User: A methionine just short of the twin-glycine tail marks the site on this target, a MoaD/ThiS family protein.

The target sequence is: MIRVALPAHLRTLARVGAEVQLEIEGRVTQRTLLDALEARHPVLRGTIRDHVTKQRRAFVRFFACGEDLSHELPDAPLPDAVRSGAEPYVVLGAMAGG

The starting nanobody is: QVQLVETGGGLVQPGGSLRLSCTASGFDLFDYEVNWVRQAPGKGLEWLSSIVIKYGITLYADSVKGRFTISRDNAKNTLYLQMNSLQPDDTAVYFCAKEDEGDPDGESVYWGQGTQVTVSS

The predicted pose of the binder on its target:
């Protein structure tokens, strides 16, 4: 089970706890993780990524295993610790632009 | 009530150091993303650093990496920003900000009043 930690306002919006657990078949990448998250919680569409282009929204950051993944290619495989559930994939809603 | 108070700003010469403080009340810093940002004269907001104590995350903007260090004193519910090797273009009002909880009855984002840092000869 893959663990995803969401920022506070998205937890409120989706009515979830601190972490969401996902089951992802096939390749585990930022794209497939976020696709699965949005499929399970459709209210989150457009809050993390643009709903059309799927580009990361401004001030949203992605972090895992001590690394900022925000500028990594979306289809690069995630670290083994994220894939196994040993470490969470953390979505940070850093200070909003306004 | 949620409140953030920044202190420690002032006038410093190029190459100097300052330590800013951000004291929070009404919430526990452990549970929330808190950010340092600044606004230089005539410029927009610039994100500098984030801390998420719960997950052991600290992040820095490239412009300050290696010069600025965020730390905390949990007993005082206070964050610090140690700023070294300051240059004139670090002149700005510095703020700490708590992430929005999405509460329809609460504030969207909580800011301190800011503290002025001026780096000048």

How do they meet?

Expert: Both the structures and the effects on binding come from computation, not measurement. Numbering is sequential along each chain, with no antibody scheme. Of the nanobody's binding loops, CDR2 covers target strand residues Phe63, Val90 and Leu92, CDR3 follows the helix from Ala8 to Thr12, and CDR1 reaches both areas. The framework meets target Met95. Every change is in the nanobody, and each trial is compared with the reference, the best design so far.

User: What do Asp103Pro, Asp105Pro and Gly106Ile do?

Expert: None of the old CDR3 residues has a lasting target contact. The combination is expected to hurt binding. No reliable pose emerges, so contacts cannot explain why.

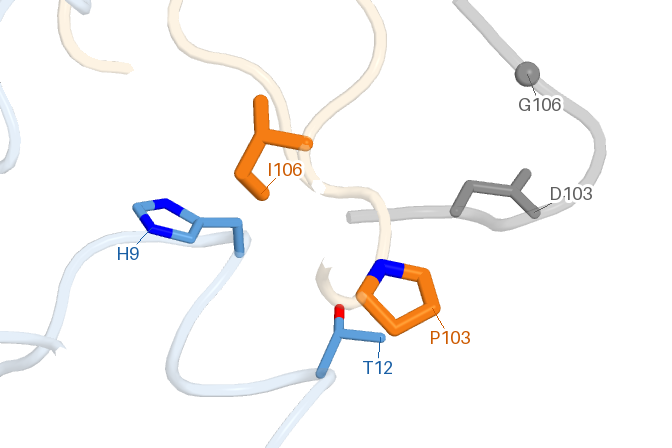
Gly106Ile and Asp103Pro are overlaid on the earlier pose near target His9 and Thr12, with old side chains gray, new ones orange and target residues blue. The close-ups each come from a single predicted structure, whose polar contacts are dashed; only those that persist from model to model count as bonds in the text.

User: And Asp100Ser with Asp103Pro and Asp105Pro?

Expert: Of these aspartates, only Asp100 holds the target, by a backbone hydrogen bond with His9. Predicted binding is about unchanged, so the start remains the reference. Ser100 keeps that bond, which needs no side-chain atoms, and Pro103 meets target Thr12 and Leu13 without net benefit.

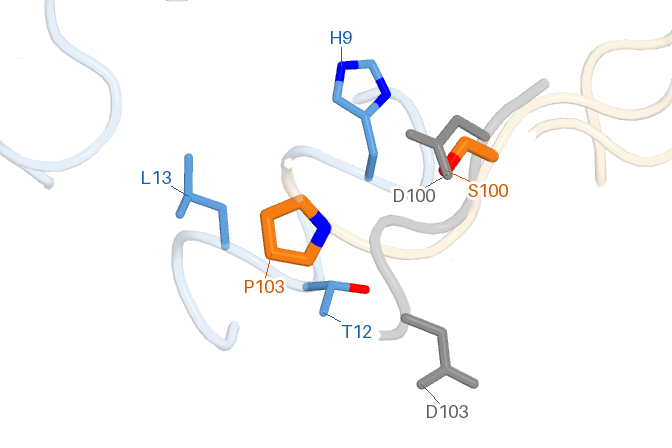
Asp100Ser and Asp103Pro appear with target His9, Thr12 and Leu13.

User: What about Asp103Pro, Glu107Pro and Val109Phe?

Expert: Val109, late in CDR3, grazes target Met95, while the others lack steady partners. Little difference in binding is expected. Phe109 packs against target Ala94 and Met95, and framework Trp47 also reaches Met95, but Asp100 loses its bond to target His9. The effects may cancel.

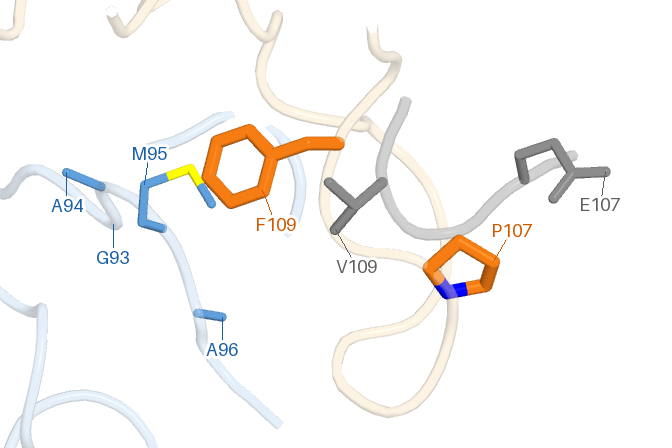
Val109Phe and Glu107Pro are shown with target Gly93 through Ala96.

User: Suppose Val109Phe comes with Asp100Ser and Gly102Ser?

Expert: Val109 grazes target Met95, Asp100 bonds to His9, and Gly102 brushes His9 and Thr12. This set is predicted to boost binding and becomes the reference. Phe109 rests against Met95, although Ser100 loses the bond and Ser102 has no steady partner. An aromatic ring suits methionine's nonpolar chain, but the gain cannot be assigned to it alone.

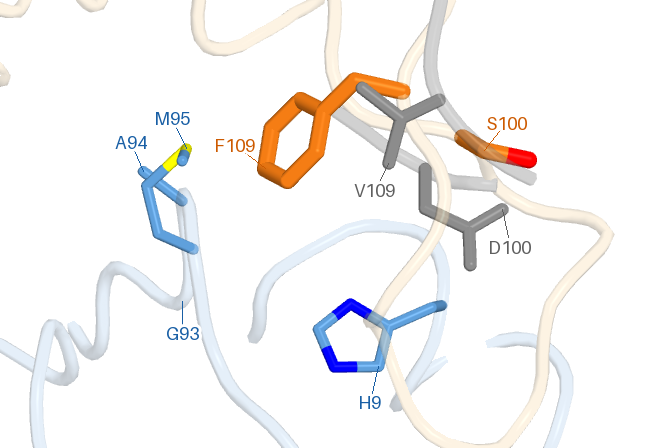
Asp100Ser and Val109Phe appear with target His9, Ala94 and Met95.

User: How do Tyr55Ser, Asp105Asn and Phe109Ile fare?

Expert: Tyr55 in CDR2 lies against target Ala5, Pro88 and Val90 and hydrogen-bonds to Glu19. Asp105 skims target His9, and Phe109 covers Met95. The trial is expected to hurt binding badly, leaving no dependable pose. Losing tyrosine's ring and reach is a plausible cause.

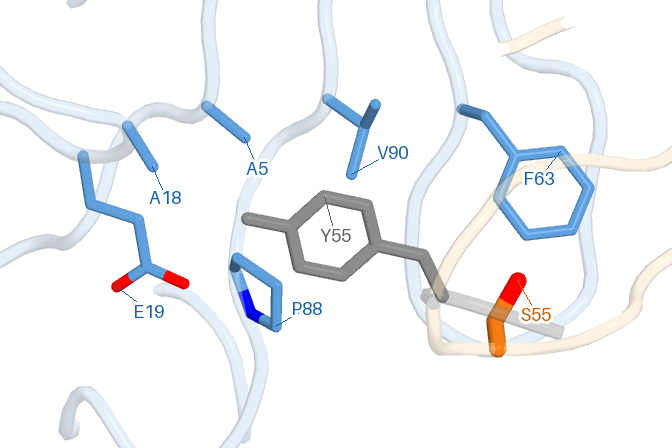
Tyr55Ser is overlaid on the earlier pose among target Ala5, Glu19, Pro88 and Val90.

User: What of Asp103Pro, Pro104Ser and Gly106Ile?

Expert: All three old residues brush target His9, and Pro104 also grazes Leu10 and Leu13. Predicted binding holds level, and the reference stays. Pro103 settles against target Thr12 and Leu13 and Ser100 regains the His9 bond, but Ser104 and Ile106 make no lasting contact.

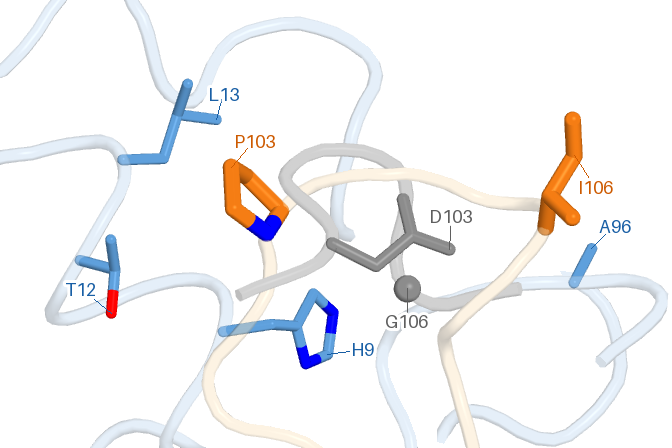
Asp103Pro and Gly106Ile are drawn with target His9, Thr12 and Leu13.

User: And Tyr55Asp, Glu99Arg and Asp105Tyr?

Expert: Tyr55 spans the target patch around Glu19 and Pro88, and Asp105 skims His9. Glu99 in CDR3 leans on target Ala8 and hydrogen-bonds to its backbone. Binding is predicted to diminish sharply, with no trustworthy pose. Removing the ring or reversing Glu99's charge could be responsible.

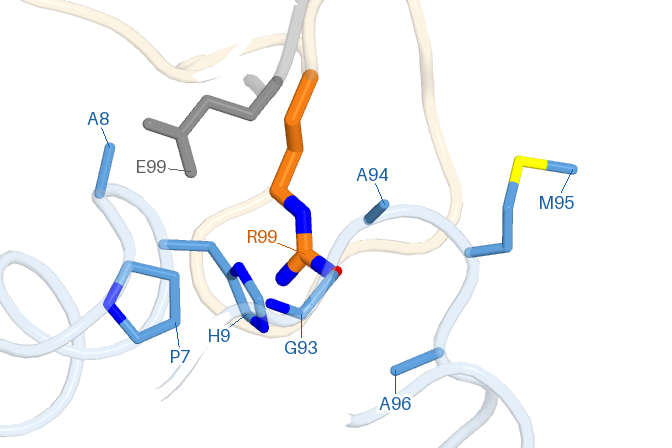
Glu99Arg is overlaid on the earlier pose near target Pro7, Ala8, His9 and Met95.

User: What happens with Val52Leu, Ser100Thr and Phe109Ser?

Expert: Val52 in CDR2 grazes target Leu92, Ser100 brushes Ala8 and His9, and Phe109 covers Met95. The expected effect on binding is neutral, so nothing is kept. The pose shifts: Leu52 and Glu33 pack against target Leu92, Thr100 bonds to the His9 backbone, and Ser109 hardly reaches Met95. The new contacts may offset the lost ring.

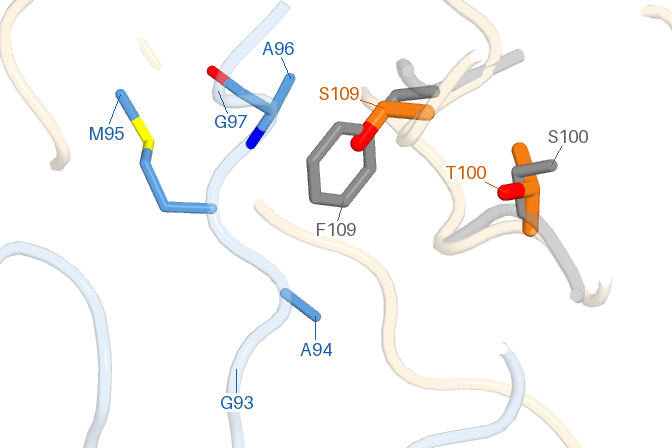
Phe109Ser and Ser100Thr appear with target Gly93 through Gly97.

User: How about Glu101Phe, Asp105Thr and Gly106Ile?

Expert: Glu101 rests on target Ala8, its backbone bonding to Thr12, while the others skim His9. These changes are predicted to diminish binding greatly. The pose is uncertain, but phenylalanine may be too bulky beside the helix.

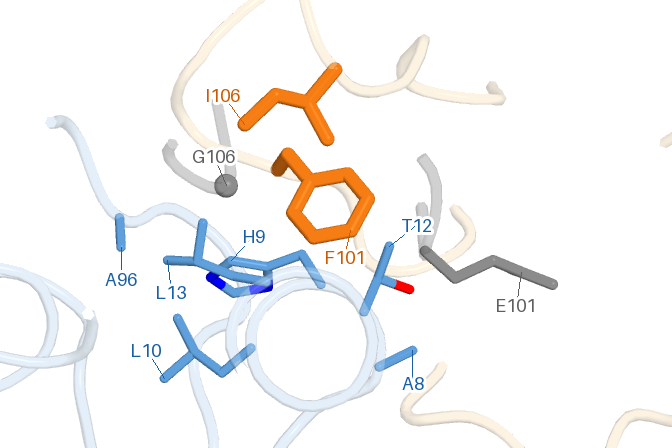
Glu101Phe and Gly106Ile are overlaid on the earlier pose by target Ala8, His9 and Thr12.

User: What do Glu33Leu and Asp105Pro do?

Expert: Glu33 in CDR1 hydrogen-bonds to the target's Gly93 backbone and touches Ala94, while Asp105 skims His9. The pair is expected to help binding and is carried forward. Leu33 packs against target Leu92, Pro105 against His9, Phe59 and Gly93, and the nanobody's Pro104 against His9. Trading two charges for nonpolar packing probably suits this largely hydrophobic surface.

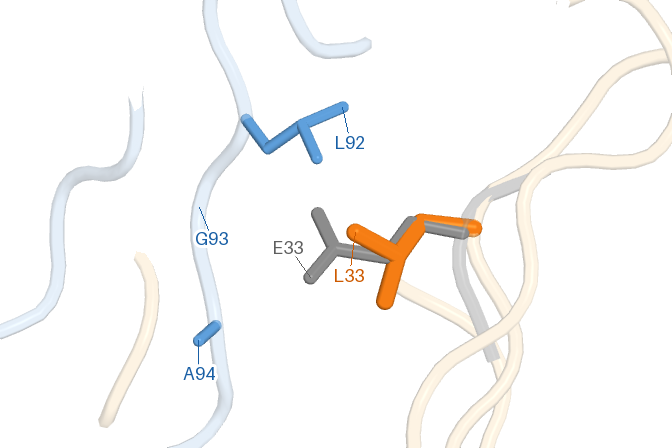
Glu33Leu is shown with target Leu92, Gly93 and Ala94.

User: And Asn35Asp, Ile57Val and Leu59Arg?

Expert: Asn35 in CDR1 meets target Met95. In CDR2, Ile57 covers target Phe63, Val90 and Leu92, and Leu59 grazes Arg61, Asp68 and Leu92. Binding is expected to be hurt severely, and no reliable pose remains. New charges beside nonpolar residues, or valine's shorter reach, might explain it.

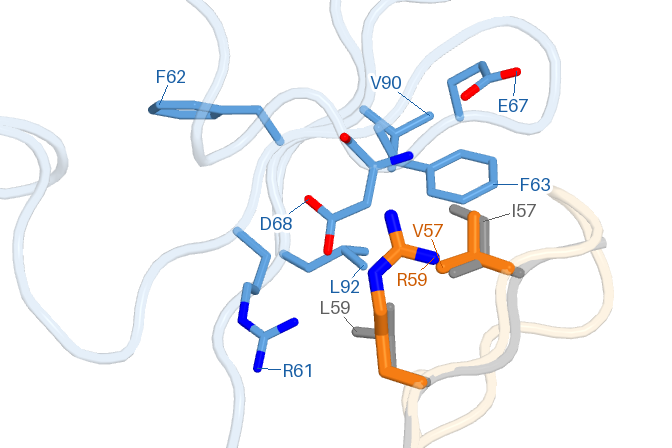
Ile57Val and Leu59Arg are overlaid on the earlier pose near target Arg61, Phe63, Val90 and Leu92.

User: What about Leu33Gln, Asp103Pro and Pro105Tyr?

Expert: Leu33 sits on target Leu92, Asp103 brushes His9, and Pro105 meets His9, Phe59 and Gly93. The set is predicted to diminish binding. Gln33 bonds to the target's Gly93 backbone and Pro103 touches Thr12, but Tyr105 finds no steady partner and Val52 stops packing against Leu92. The lost packing seems to outweigh the hydrogen bond.

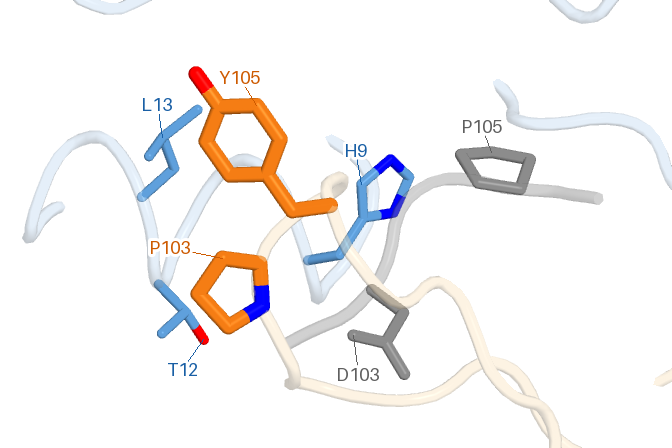
Pro105Tyr and Asp103Pro appear near target His9, Thr12 and Leu13, with the old binder overlaid on the new pose.

User: How do Tyr32Pro, Leu33Ile and Ser100Arg compare?

Expert: Tyr32 in CDR1 lies on target Ala8, Leu33 on Leu92, and Ser100 lightly against Ala8 and His9. They are expected to hurt binding heavily when replaced this way, with no credible pose. Proline may distort CDR1, or arginine may crowd the helix.

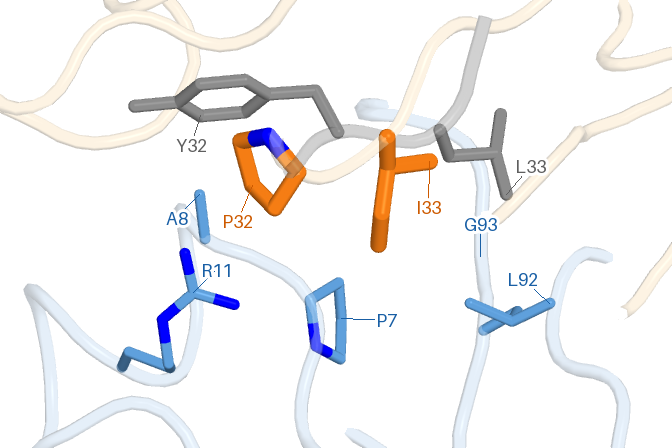
Leu33Ile and Tyr32Pro are drawn with target Ala8, Arg11 and Leu92.

User: And Tyr32Arg, Glu99Asp and Pro105Ile?

Expert: Tyr32 and Glu99 both hold target Ala8, while Pro105 meets His9, Phe59 and Gly93. Predicted binding diminishes steeply, and the pose is unresolved. Aspartate may be too short for Glu99's hydrogen bond, though either other change could matter as much.

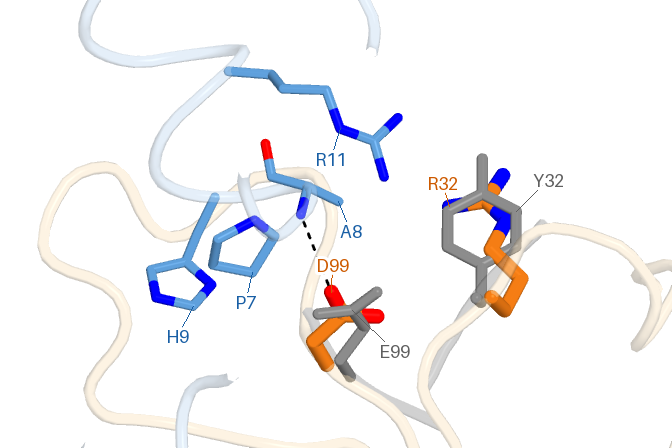
Glu99Asp and Tyr32Arg appear with target Pro7, Ala8, His9 and Arg11.

User: What follows from Asn35Met, Ser102Tyr and Pro105Ser?

Expert: Asn35 touches target Met95, Ser102 skims His9, and Pro105 lies against His9, Phe59 and Gly93. Binding is predicted to stay much the same, leaving the reference in place. Met35 keeps the Met95 contact, Tyr102 has no steady partner, and Ser105 grazes target His9 and Arg57. The nanobody's Val52 and Pro104 lose packing, but Glu107 reaches target Phe59, perhaps compensating.

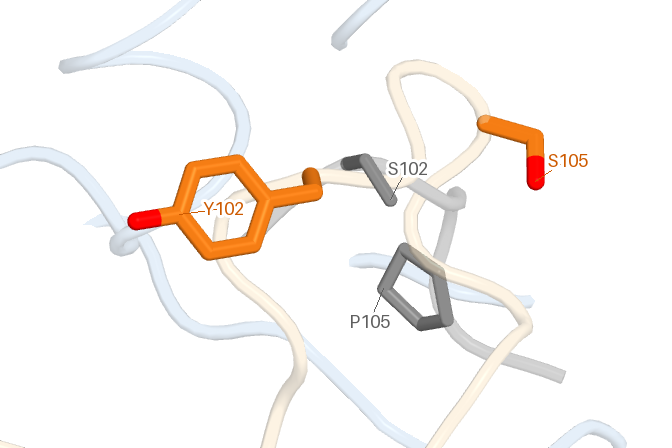
Pro105Ser and Ser102Tyr are shown with the old binder overlaid on the new pose and no target residue near enough to draw.

User: How about Asp103Pro, Pro104Ser and Glu107Pro?

Expert: Asp103 brushes target His9, Pro104 presses against it, and Glu107 has no lasting contact. The trio is predicted to boost binding and gives a new reference. Pro103 meets target Thr12 and Leu13, and Ser104 only skims the helix. Pro107 packs against target His9, Phe59 and Gly93, as Pro105 releases His9 and Gly93. The prolines may shape the loop to fit, though context matters, since Pro107 makes no steady contact in its earlier trial.

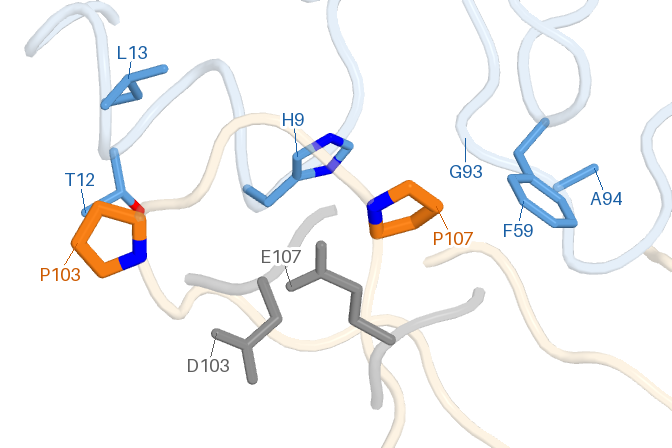
Glu107Pro and Asp103Pro appear with target His9, Thr12, Leu13, Phe59 and Gly93, the old binder overlaid on the new pose.

User: What do Asp31Glu, Pro107Ser and Phe109Leu do?

Expert: Asp31 in CDR1 grazes target Arg11, Pro107 meets His9, Phe59 and Gly93, and Phe109 covers Met95. This is expected to hurt binding greatly. Glu31 and Leu109 keep the same partners, but Ser107 loses contact and framework Trp111 comes off target Met95. Those two losses are the likely cause.

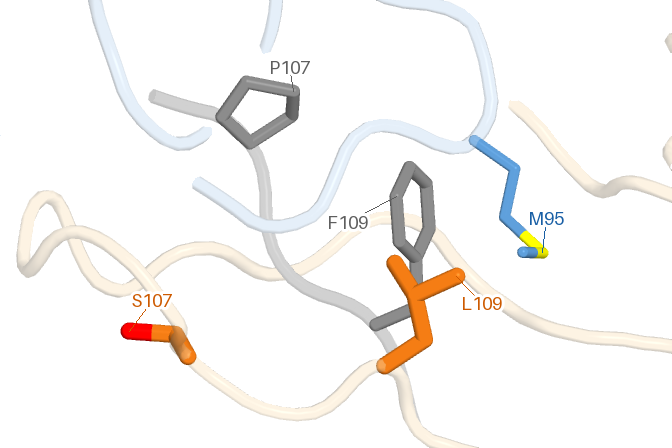
Pro107Ser and Phe109Leu are drawn with target Met95, the old binder overlaid on the new pose.

User: And Leu33Gln, Glu101Asp and Ser104Asp?

Expert: Leu33 sits on target Leu92, Glu101's backbone bonds to Thr12, and Ser104 skims His9, Leu10 and Leu13. Binding is predicted to diminish. Asp101 keeps the bond and Asp104 grazes target His9, while Gln33 again trades Leu92 packing for a Gly93 hydrogen bond. That repeated trade is suspect, though never tested alone.

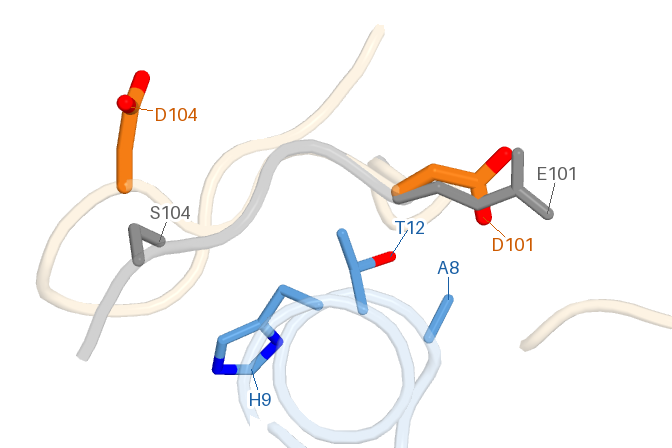
Glu101Asp and Ser104Asp appear with target Ala8, His9 and Thr12.

User: What about Lys54Arg, Glu101Asp and Gly106Ile?

Expert: Lys54 in CDR2 brushes target Ala18, Glu101's backbone bonds to Thr12, and Gly106 skims His9. The changes are expected to help binding and are kept. Asp101 retains the bond and adds packing against target Ala8, which may contribute. Arg54 only grazes target Ala18, and Ile106 His9 and Arg57, so contacts explain little more.

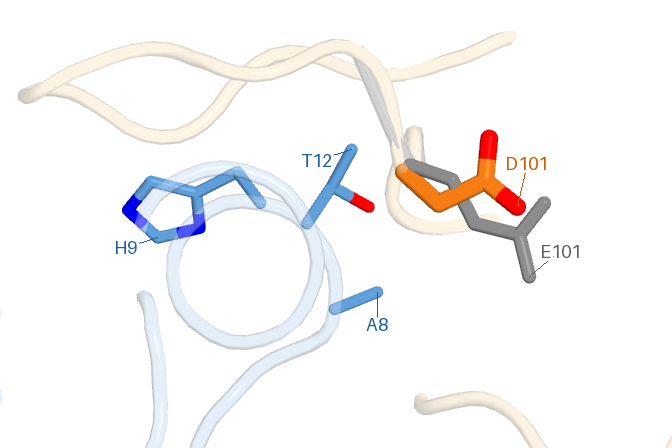
Glu101Asp is shown beside target Ala8, His9 and Thr12.

User: Which design comes out best overall?

Expert: This latest reference, whose sequence is: QVQLVETGGGLVQPGGSLRLSCTASGFDLFDYLVNWVRQAPGKGLEWLSSIVIRYGITLYADSVKGRFTISRDNAKNTLYLQMNSLQPDDTAVYFCAKESDSPSPIPSFYWGQGTQVTVSS

It carries Glu33Leu, Lys54Arg, Asp100Ser, Glu101Asp, Gly102Ser, Asp103Pro, Pro104Ser, Asp105Pro, Gly106Ile, Glu107Pro and Val109Phe. Its predicted binding is far better than the start's, and its interface is modelled with confidence.

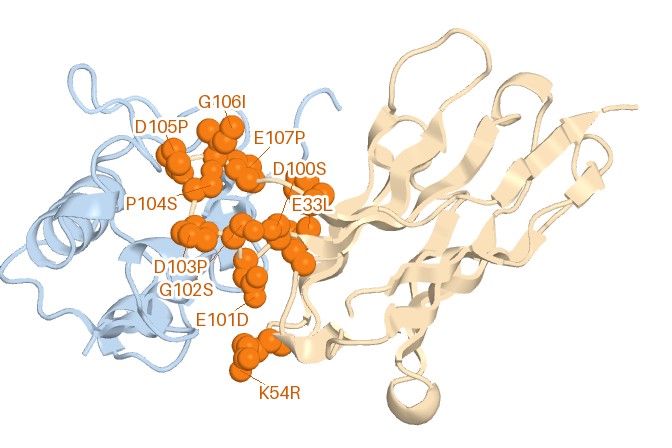
The whole final complex shows the target in pale blue and the binder in pale orange, with side chains that differ from the start as orange spheres.

User: So what does this target want from a binder?

Expert: The predictions favor nonpolar cover for target Phe63, Val90 and Leu92, supplied by nanobody Leu33, Val52, Ile57 and Leu59. Beside them, Tyr55 offers both a ring for packing and a hydrogen bond to target Glu19. Nanobody Asn35, Val37, Phe109 and Trp111 surround target Met95, though other contacts seem able to make up for Phe109's ring.

Along the helix, they favor Tyr32 and Glu99 against target Ala8, and small residues at 100 and 101 whose backbones bond to target His9 and Thr12. Compact prolines suit 103 and 107 in the final loop, one against target Thr12 and Leu13, the other against His9, Phe59 and Gly93.

They disfavor sets that put a polar residue at nanobody position 33, add charges at 35 and 59, place bulky residues at 100 or 101, or replace Tyr32, Tyr55, Glu99 or a well-packed Pro107. Because every trial combines changes, each single-position preference remains an inference.